# Editing a nanobody against a bacterial N-acetyltransferase

The target was an N-acetyltransferase from Micrococcales, possibly a single domain of the protein. The site was a largely helical surface bearing acidic side chains, arginines and small nonpolar residues. The binder was a 117-residue nanobody, numbered sequentially along its chain rather than by an antibody convention. All structures and binding outcomes were computed, not measured.

Target sequence: MSEVLVNGEVPIVRDDAENNRYVIEAGSDRLGLIDYRLRGENIALIHTEVDKSKSVPGLARLLVTEALADARARGLGVLPYCPYVLHTIDRNREDFLDLVPEGRRAEFKLD

Starting nanobody: DVQLVESGGGVVQPGGSLRLSCVASGYTSSILSMGWYRQAPGKEREKVAHILNDGRTYYADSAKGRFTISRDESKNTVYLQMNSLRPEDTAAYYCRAITSESRASYWGQGTLVTVSS

Modelled complex:
């Protein structure tokens, strides 16, 4: 797996729970975010942003895949309202489809 | 595989306390998190609390301020300290382990908690 580097540092994804978002940072630099909303046992991933001036290949994918990994560890179902997250799941169903609640997959055309 | 055994359930009066335990055995190195769920008669199973390997904890709104999830140093045993119990906490409580492999999720057999006067 290729490492994503920003200014020679590996970016870190963390849950900024006070602001209902995952953020990706390198050192003190905020590189991007995914806005979310908790809905019972599910997390709705609503909107993804990456700072264009600081983006490198793979940054947005790292942000999304780490957020999905965190949701899995937390036992949350994922509702991929964000188009980028939806696309990531759809292109990698063997890795991520199980995160989407079975009864909600048709809504996202993941059935 | 991971096997989970719950204990500590029982009958308690409103306002009382119980401490639930869940012991994991088998391939425990694959566990990403452990948590507690409950199911009252006629209701769907709901999450109560869980603890991740990195120590982060999460609670349902109904549990915040009254229940505490913790684990021992080996990370094979998880506890749920339940204080200020109410009749609506009456349920079967289940331990769940979420693992890194095969997206497997393992459940215990459950332990009954009854809160009644």
């Amino acid at each position: 797996m290729s490492e994503v580097l920003v200014n020679g540092e590996v970016p870190i994804v963390r849950d900024d729970a006070e602001n209902n978002r995952y953020v990706i940072e390198a050192g003190s630099d905020r590189l991007g975010l995914i806005d979310y909303r908790l809905r019972g046992e599910n997390i709705a991933l609503i909107h993804t942003e990456v700072d264009k001036s600081k983006s490198v290949p793979g940054l947005a994918r790292l942000l999304v895949t780490e957020a999905l990994a965190d949701a899995r560890a937390r036992g949350l179902g994922v509702l991929p309202y964000c188009p980028y997250v939806l696309h990531t799941i759809d292109r990698n169903r063997e890795d991520f489809l199980d995160l989407v609640p079975e009864g909600r997959r048709a809504e996202f055309k993941l059935d | 595989d991971v096997q989970l055994v719950e204990s500590g359930g029982g009958v308690v009066q409103p306002g009382g306390s119980l401490r639930l335990s869940c012991v994991a055995s088998g391939y425990t190195s694959s566990i990403l998190s452990m948590g507690w769920y409950r199911q009252a008669p006629g209701k769907e199973r709901e999450k109560v609390a869980h603890i991740l390997n990195d120590g982060r904890t999460y609670y349902a709104d109904s549990a915040k301020g009254r229940f505490t999830i913790s684990r021992d140093e080996s990370k094979n045993t998880v506890y749920l300290q339940m204080n200020s119990l109410r009749p609506e906490d009456t349920a079967a409580y289940y331990c769940r382990a979420i693992t890194s492999e095969s997206r497997a999720s393992y459940w215990g057999q459950g332990t009954l908690v009854t809160v009644s006067s």

In the starting model, the binder's Leu32 and Ser33 in CDR1 met target Ala73. In CDR2, His50, Leu52 and Tyr58 lay against target Arg74, while Arg56 paired with target Asp70. Framework Lys47 hydrogen-bonded to target Glu41 and Arg74, and Arg103 in CDR3 reached target Glu94, Asp95 and Asp98. Each trial modified the running best, initially this design, and every edit refers to the binder.

## Trial 1

Ser33Val/Arg96Lys/Ile98Ala/Arg103Gln made predicted binding much weaker. Arg103 had formed salt bridges with target Asp95 and Asp98, which neutral glutamine cannot reproduce, and valine lacks the hydroxyl that Ser33 offered the target's Ala73 backbone. Binder residues 96 and 98 had only grazed the target. The variant could not be placed reliably, so these explanations remained inferences.

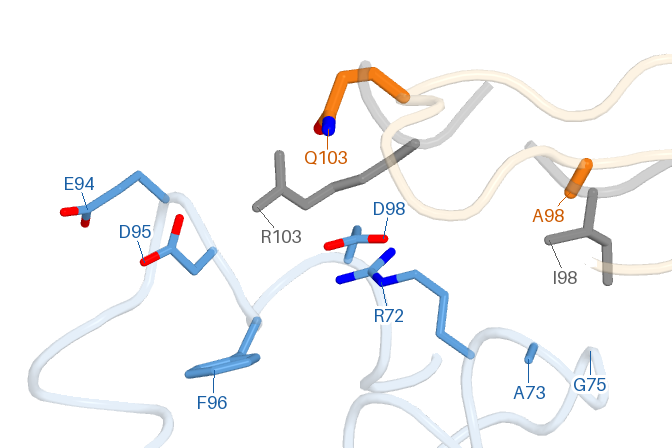
Arg103Gln and Ile98Ala are overlaid on the earlier pose near target Arg72, Asp95 and Asp98, with old side chains gray, new ones orange and target residues blue. The close-ups each come from a single predicted structure, whose polar contacts are dashed; the description keeps to bonds found in a majority of the models.

## Trial 2

With Leu32Arg/Leu52Ser/Arg103Tyr/Ser105Thr, predicted affinity fell sharply and no dependable pose emerged. The leucines had supplied nonpolar contact with target Ala73 and Arg74, a role poorly suited to a charged arginine or a small serine. Tyrosine also removed the charge at 103, while Ser105 had made no lasting contact.

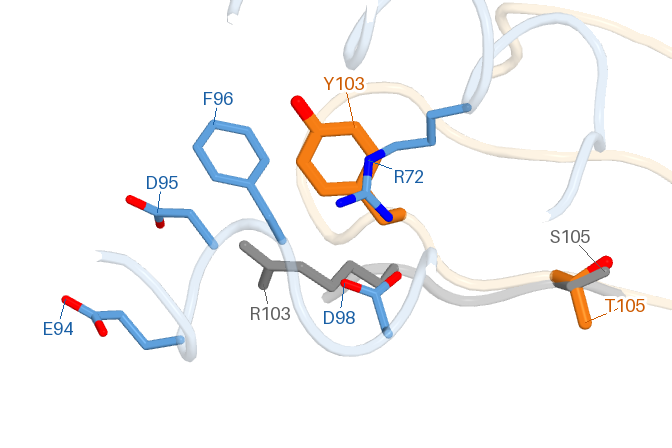
Arg103Tyr and Ser105Thr are superimposed on the earlier pose beside target Arg72, Asp95 and Asp98.

## Trial 3

Ile98Val/Ser102Asn/Arg103Tyr/Ala104Thr was predicted to impair binding severely, leaving the binder's position uncertain. Of these CDR3 residues, only Arg103 had engaged the target substantially. Losing its bonds to the acidic patch was a plausible cause, although the other edits could have reshaped the loop.

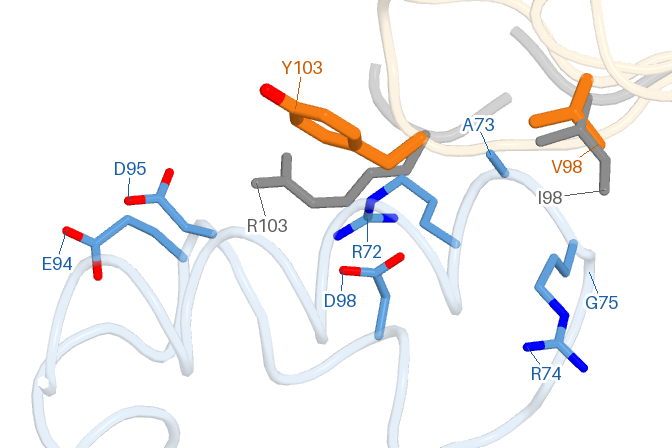
Arg103Tyr and Ile98Val appear in the earlier pose with target Arg72 to Gly75, Glu94, Asp95 and Asp98.

## Trial 4

Leu32Glu/Leu52Gly left predicted binding far weaker, with no trustworthy model of the complex. Glutamate put a charge where leucine had covered target Ala73, and glycine removed the side chain resting on target Arg74. Since Arg103 was retained, the result suggested that at least one leucine mattered in its own right.

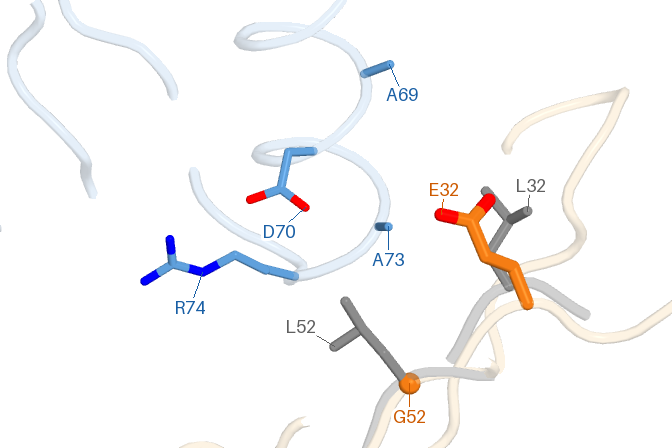
Leu32Glu and Leu52Gly are mapped onto the earlier pose near target Ala69, Asp70, Ala73 and Arg74.

## Trial 5

Predicted affinity dropped steeply after Leu32Ile/Ser33Arg/Tyr58Phe/Arg103Ser. The edits at 32 and 58 preserved nonpolar bulk, but arginine at 33 may have crowded target Ala73, and serine at 103 could not form salt bridges. Without a reliable pose, these effects could not be separated.

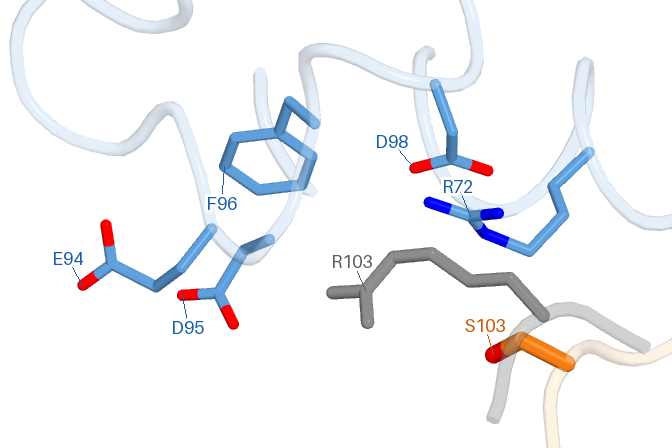
Arg103Ser is set into the earlier pose facing target Glu94, Asp95 and Asp98.

## Trial 6

Ser33Gly/Thr99Gly/Ser100Arg/Glu101Tyr made predicted binding much stronger and became the running best. Binder residues 99 to 101 had previously made no lasting contact. In the shifted pose, Arg100 formed a salt bridge with target Glu66, lay against Ala69 and hydrogen-bonded through its backbone to Arg72. Tyr101 rested on target Asp95 and Phe96, replacing a negative charge probably ill-suited to that acidic neighborhood.

Gly33 gave up the hydrogen bond to the target's Ala73 backbone, but binder His50 gained one there. Ile98 settled against target Arg72 and Ala73, while Arg103 lost its bond to the Glu94 backbone. The glycines may have allowed this rearrangement, though the gain belonged to the edits as a group.

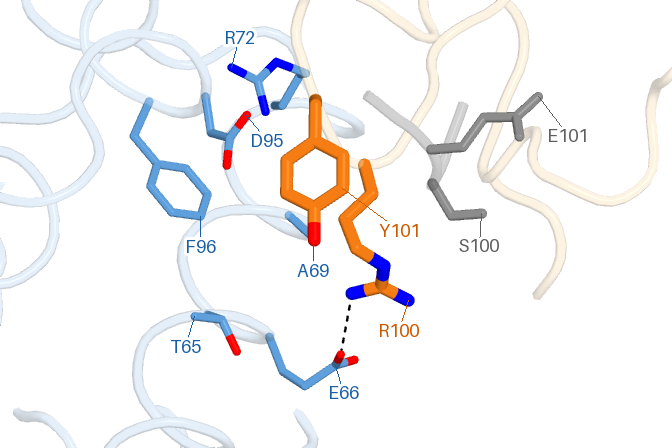
Ser100Arg and Glu101Tyr are shown near target Glu66, Ala69, Arg72, Asp95 and Phe96, with the old binder overlaid on the new pose.

## Trial 7

His50Leu/Ser102Tyr was predicted to impair binding greatly, and the complex could not be modelled with confidence. Leucine cannot supply the side-chain hydrogen bonding available to His50 at the target's Ala73 backbone. Tyrosine may also have been too large for the spot where Ser102 touched target Asp98.

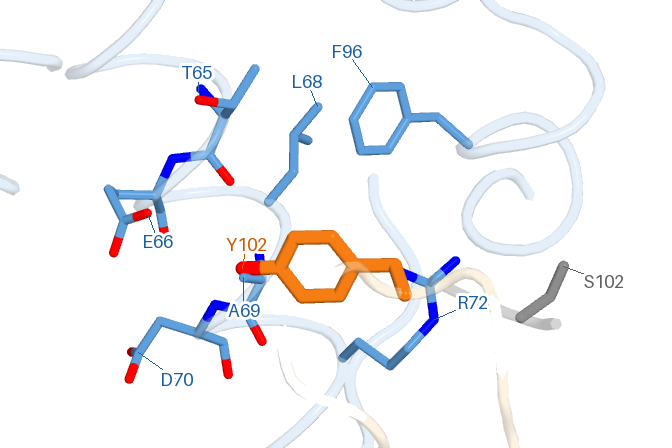
Ser102Tyr is overlaid on the earlier pose, with target Glu66, Ala69, Arg72 and Phe96 drawn.

## Trial 8

Gly99Thr/Arg100Ser/Arg103Lys/Ala104Gly lowered predicted affinity drastically and yielded no credible pose. Serine at 100 could neither pair with target Glu66 nor cover Ala69 as arginine had, and threonine at 99 may have restricted the loop. Lysine kept the charge with which Arg103 had engaged target Asp95, while Ala104 had no steady contact to lose.

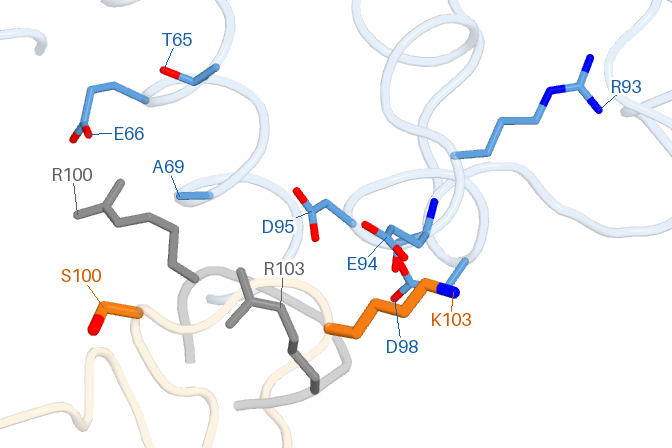
Arg100Ser and Arg103Lys are placed in the earlier pose near target Glu66, Ala69 and Asp95.

## Trial 9

For Leu32Phe/Arg56His/Tyr101Asn/Ser102Tyr, predicted binding was far weaker and the placement uncertain. Histidine, shorter and mostly neutral, was a poor substitute for Arg56, which now bridged target Asp15 and Asp70. Asparagine removed the ring lying on target Asp95 and Phe96. The new aromatics at 32 and 102 may also have crowded target Ala69 and Asp98.

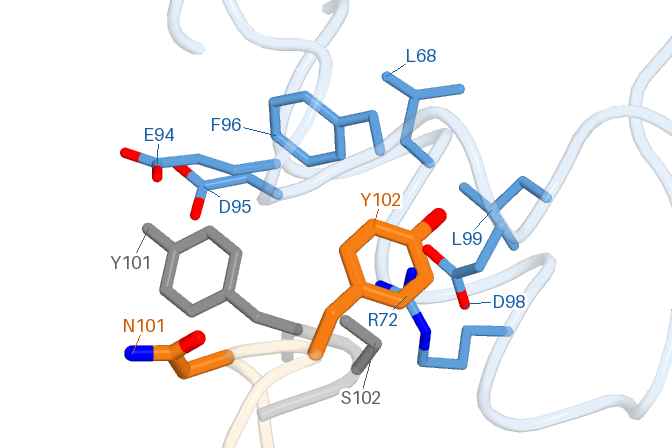
Ser102Tyr and Tyr101Asn are superimposed on the earlier pose beside target Asp95, Phe96 and Asp98.

## Trial 10

Gly33Ser/Arg100Ser/Tyr101Arg/Ala104Pro caused predicted affinity to fall. The pose shifted, and Ser33 regained its hydrogen bond to the target's Ala73 backbone, but Ser100 kept none of arginine's contacts. Arg101 lay along target Glu94, Asp95 and Asp98, though close to the like charge of Arg72. Pro104 stayed clear of the target.

Elsewhere, His50 lost its hold on target Ala73 and Arg74, and Arg56 parted from Asp15. The new contacts, including those of Leu32 with target Arg72 and Ala73, apparently did not compensate.

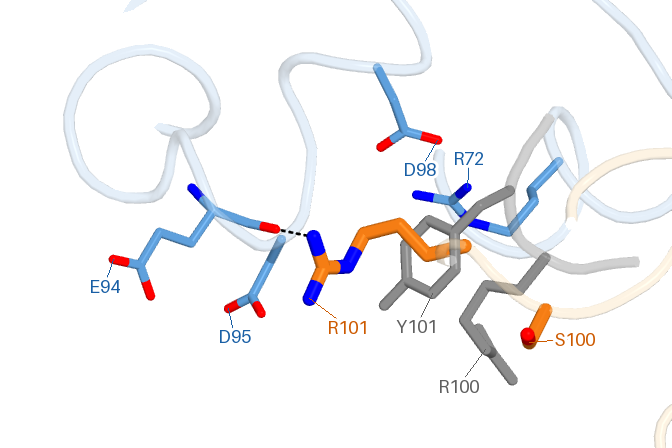
Tyr101Arg and Arg100Ser are shown with target Arg72, Glu94, Asp95 and Asp98, the old binder laid over the new pose.

## Trial 11

Arg56Leu/Arg100Asp/Ser102Ile/Arg103Tyr was predicted to impair binding heavily. The nanobody adopted a different pose, with Leu56 against target Tyr81 and Phe108, Ile102 against Ala60 and Tyr84, and Tyr103 grazing Val50 and Ser55. Asp100 found no steady partner. Removing the arginines that had paired with target Asp15, Asp70, Glu66 and Asp95 probably cost the binder its original site.

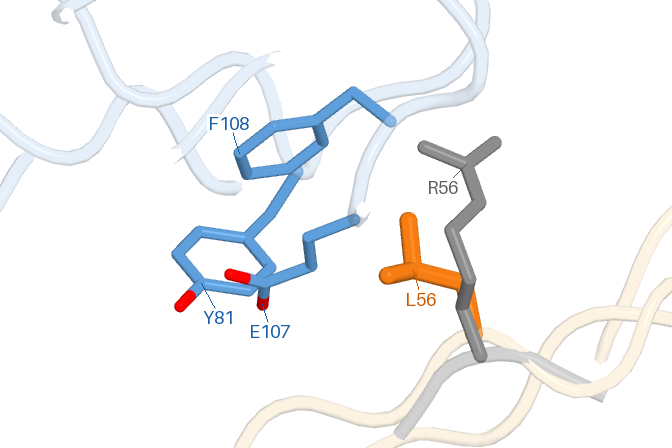
Arg56Leu is shown beside target Tyr81, Glu107 and Phe108, with the old binder overlaid on the new pose.

## Trial 12

Predicted binding became much weaker with Leu52Val/Tyr58Trp/Ile98Tyr/Ser105Asp, and no reliable arrangement was found. Leu52, Tyr58 and Ile98 had fitted around target Arg72, Ala73 and Arg74. Shortening the first and enlarging the others may have spoiled that fit. Ser105 had only brushed target Arg72, so the aspartate's effect was unclear.

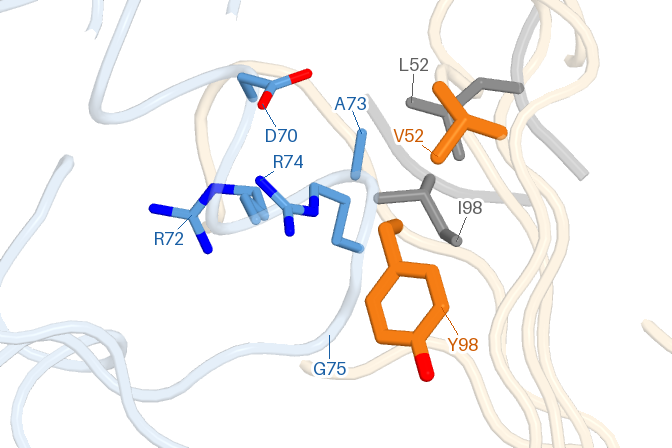
Ile98Tyr and Leu52Val are drawn with target Asp70 and Arg72 to Gly75.

## Trial 13

Arg56Thr/Ser102Phe sent predicted affinity sharply down, leaving the pose unresolved. Threonine has neither the reach nor the charge to bridge target Asp15 and Asp70. Phenylalanine put a large nonpolar ring where serine had met target Asp98, and either edit could have been responsible.

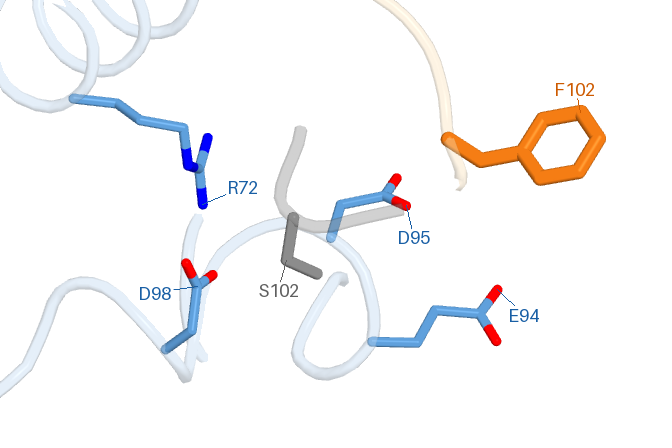
Ser102Phe is mapped onto the earlier pose near target Glu94, Asp95 and Asp98.

## Trial 14

Arg103Leu/Ser105His was predicted to impair binding markedly, with no convincing complex. Leucine removed the salt bridge to target Asp95 and offered that acidic surface only hydrocarbon. Histidine added bulk near target Arg72, which may also have contributed.

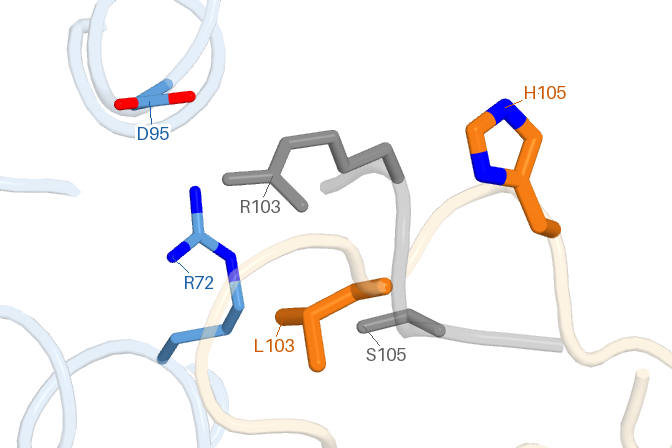
Arg103Leu and Ser105His are overlaid on the earlier pose with target Arg72 and Asp95.

## Trial 15

With Arg103Lys/Ala104Gly, predicted affinity rose, and the variant became the running best. The salt bridge from 103 to target Asp95 disappeared, and neither new residue made a steady contact. Instead, binder Ser102 gained a hydrogen bond to Asp95, backbone to backbone. Glycine may have let the loop settle while lysine preserved its positive charge.

The same pair had appeared in trial 8, which pointed to Gly99Thr/Arg100Ser as the source of that loss.

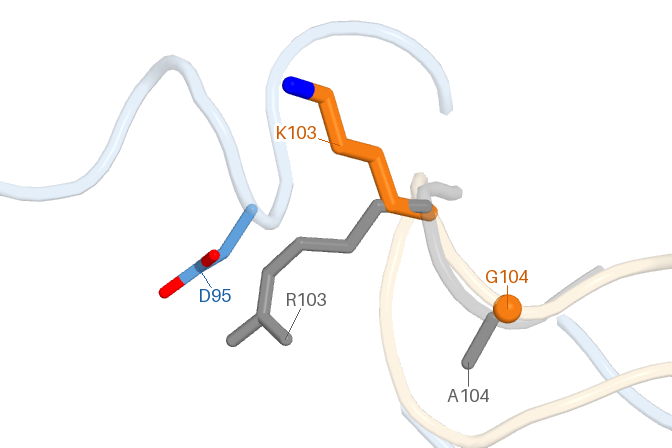
Arg103Lys and Ala104Gly are shown with target Asp95.

## Trial 16

Arg56Asn/Tyr58Asp made predicted binding far weaker, and the nanobody could not be positioned dependably. Asparagine gave up the salt bridges to target Asp15 and Asp70. Aspartate might in principle attract target Arg74, but it removed the ring resting there and brought negative charge toward an already acidic region.

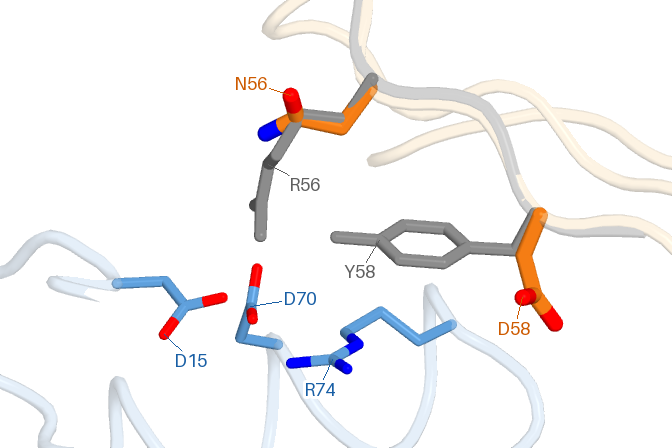
Arg56Asn and Tyr58Asp are set into the earlier pose beside target Asp15, Asp70 and Arg74.

## Trial 17

A steep fall in predicted affinity followed Leu52Phe/Tyr101Phe, again without a secure pose. Phenylalanine may have been too bulky where Leu52 met target Ala73 and Arg74. At 101 it kept the ring that had contacted target Asp95 and Phe96, and the earlier contacts did not reveal whether the missing hydroxyl mattered.

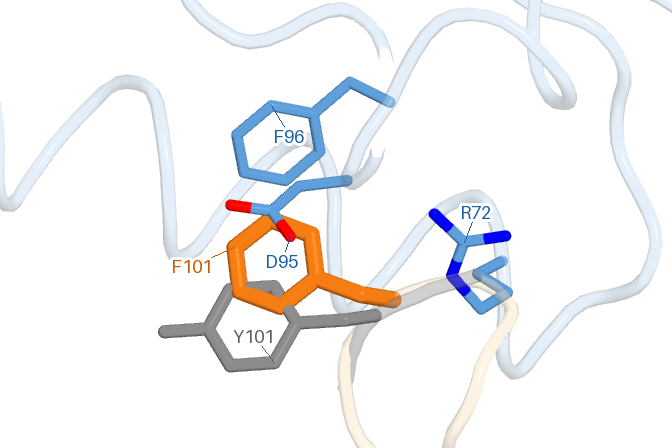
Tyr101Phe is superimposed on the earlier pose near target Arg72, Asp95 and Phe96.

## Trial 18

Leu32Ile/Gly99Ser was predicted to impair binding. Ile32 kept the contact with target Ala69 and added Ala73, while Ser99, like glycine, only skimmed Arg72. Binder Ser102 gained a hydrogen bond to the target's Glu94 backbone, but Ile98 lost contact with Ala73. These small exchanges did not clearly explain the decline.

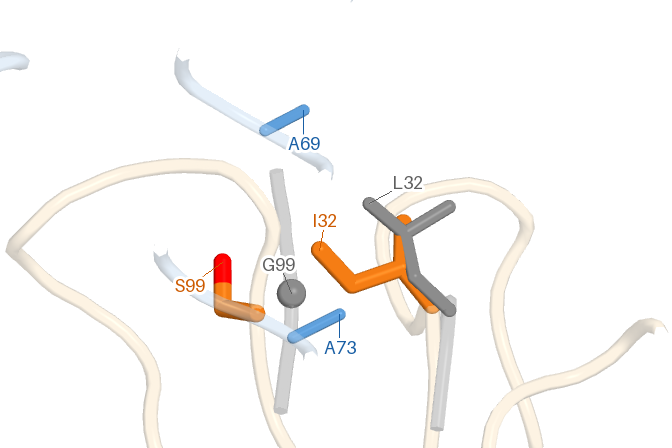
Leu32Ile and Gly99Ser are drawn with target Ala69 and Ala73.

## The final design

The overall best came from trial 15 and carried Ser33Gly/Thr99Gly/Ser100Arg/Glu101Tyr/Arg103Lys/Ala104Gly. Its interface was modelled with confidence, and its predicted binding was much stronger than that of the starting design.

Final nanobody: DVQLVESGGGVVQPGGSLRLSCVASGYTSSILGMGWYRQAPGKEREKVAHILNDGRTYYADSAKGRFTISRDESKNTVYLQMNSLRPEDTAAYYCRAIGRYSKGSYWGQGTLVTVSS

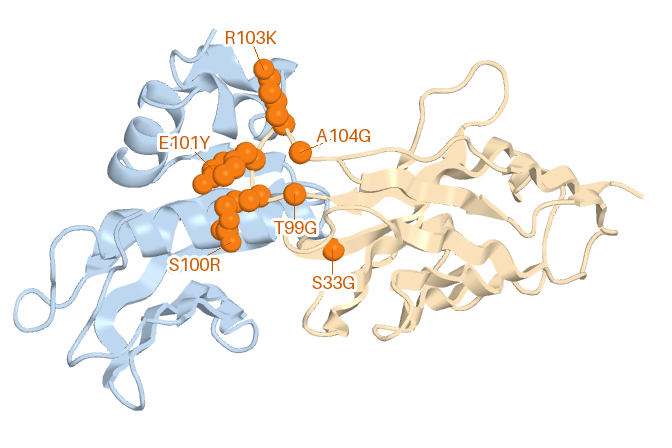
The final complex shows the target in pale blue and the binder in pale orange, with side chains that differ from the start as orange spheres.

## What the target wants from a binder

The predictions favored a close fit around the target helix bearing Ala69 and Arg72 to Arg74. The binder supplied medium-sized aliphatic side chains at 32, 52 and 98, a tyrosine at 58, and a hydrogen-bonding histidine at 50. Long, positive side chains suited the surrounding acids: Lys47 paired with target Glu41, Arg56 with Asp15 and Asp70, and Arg100 with Glu66.

At target Asp95, Phe96 and Asp98, the models favored tyrosine at binder position 101 and a small serine at 102. Glycines at 33, 99 and 104 accompanied the predicted gains. Position 103 was positive in every improved design, although a salt bridge there was dispensable.

Because edits always came in groups, these preferences remained inferences. The predictions argued against stripping the charge from 56, 100 or 103, placing bulky residues at 102, and resizing the side chains that enclosed target Ala73 and Arg74.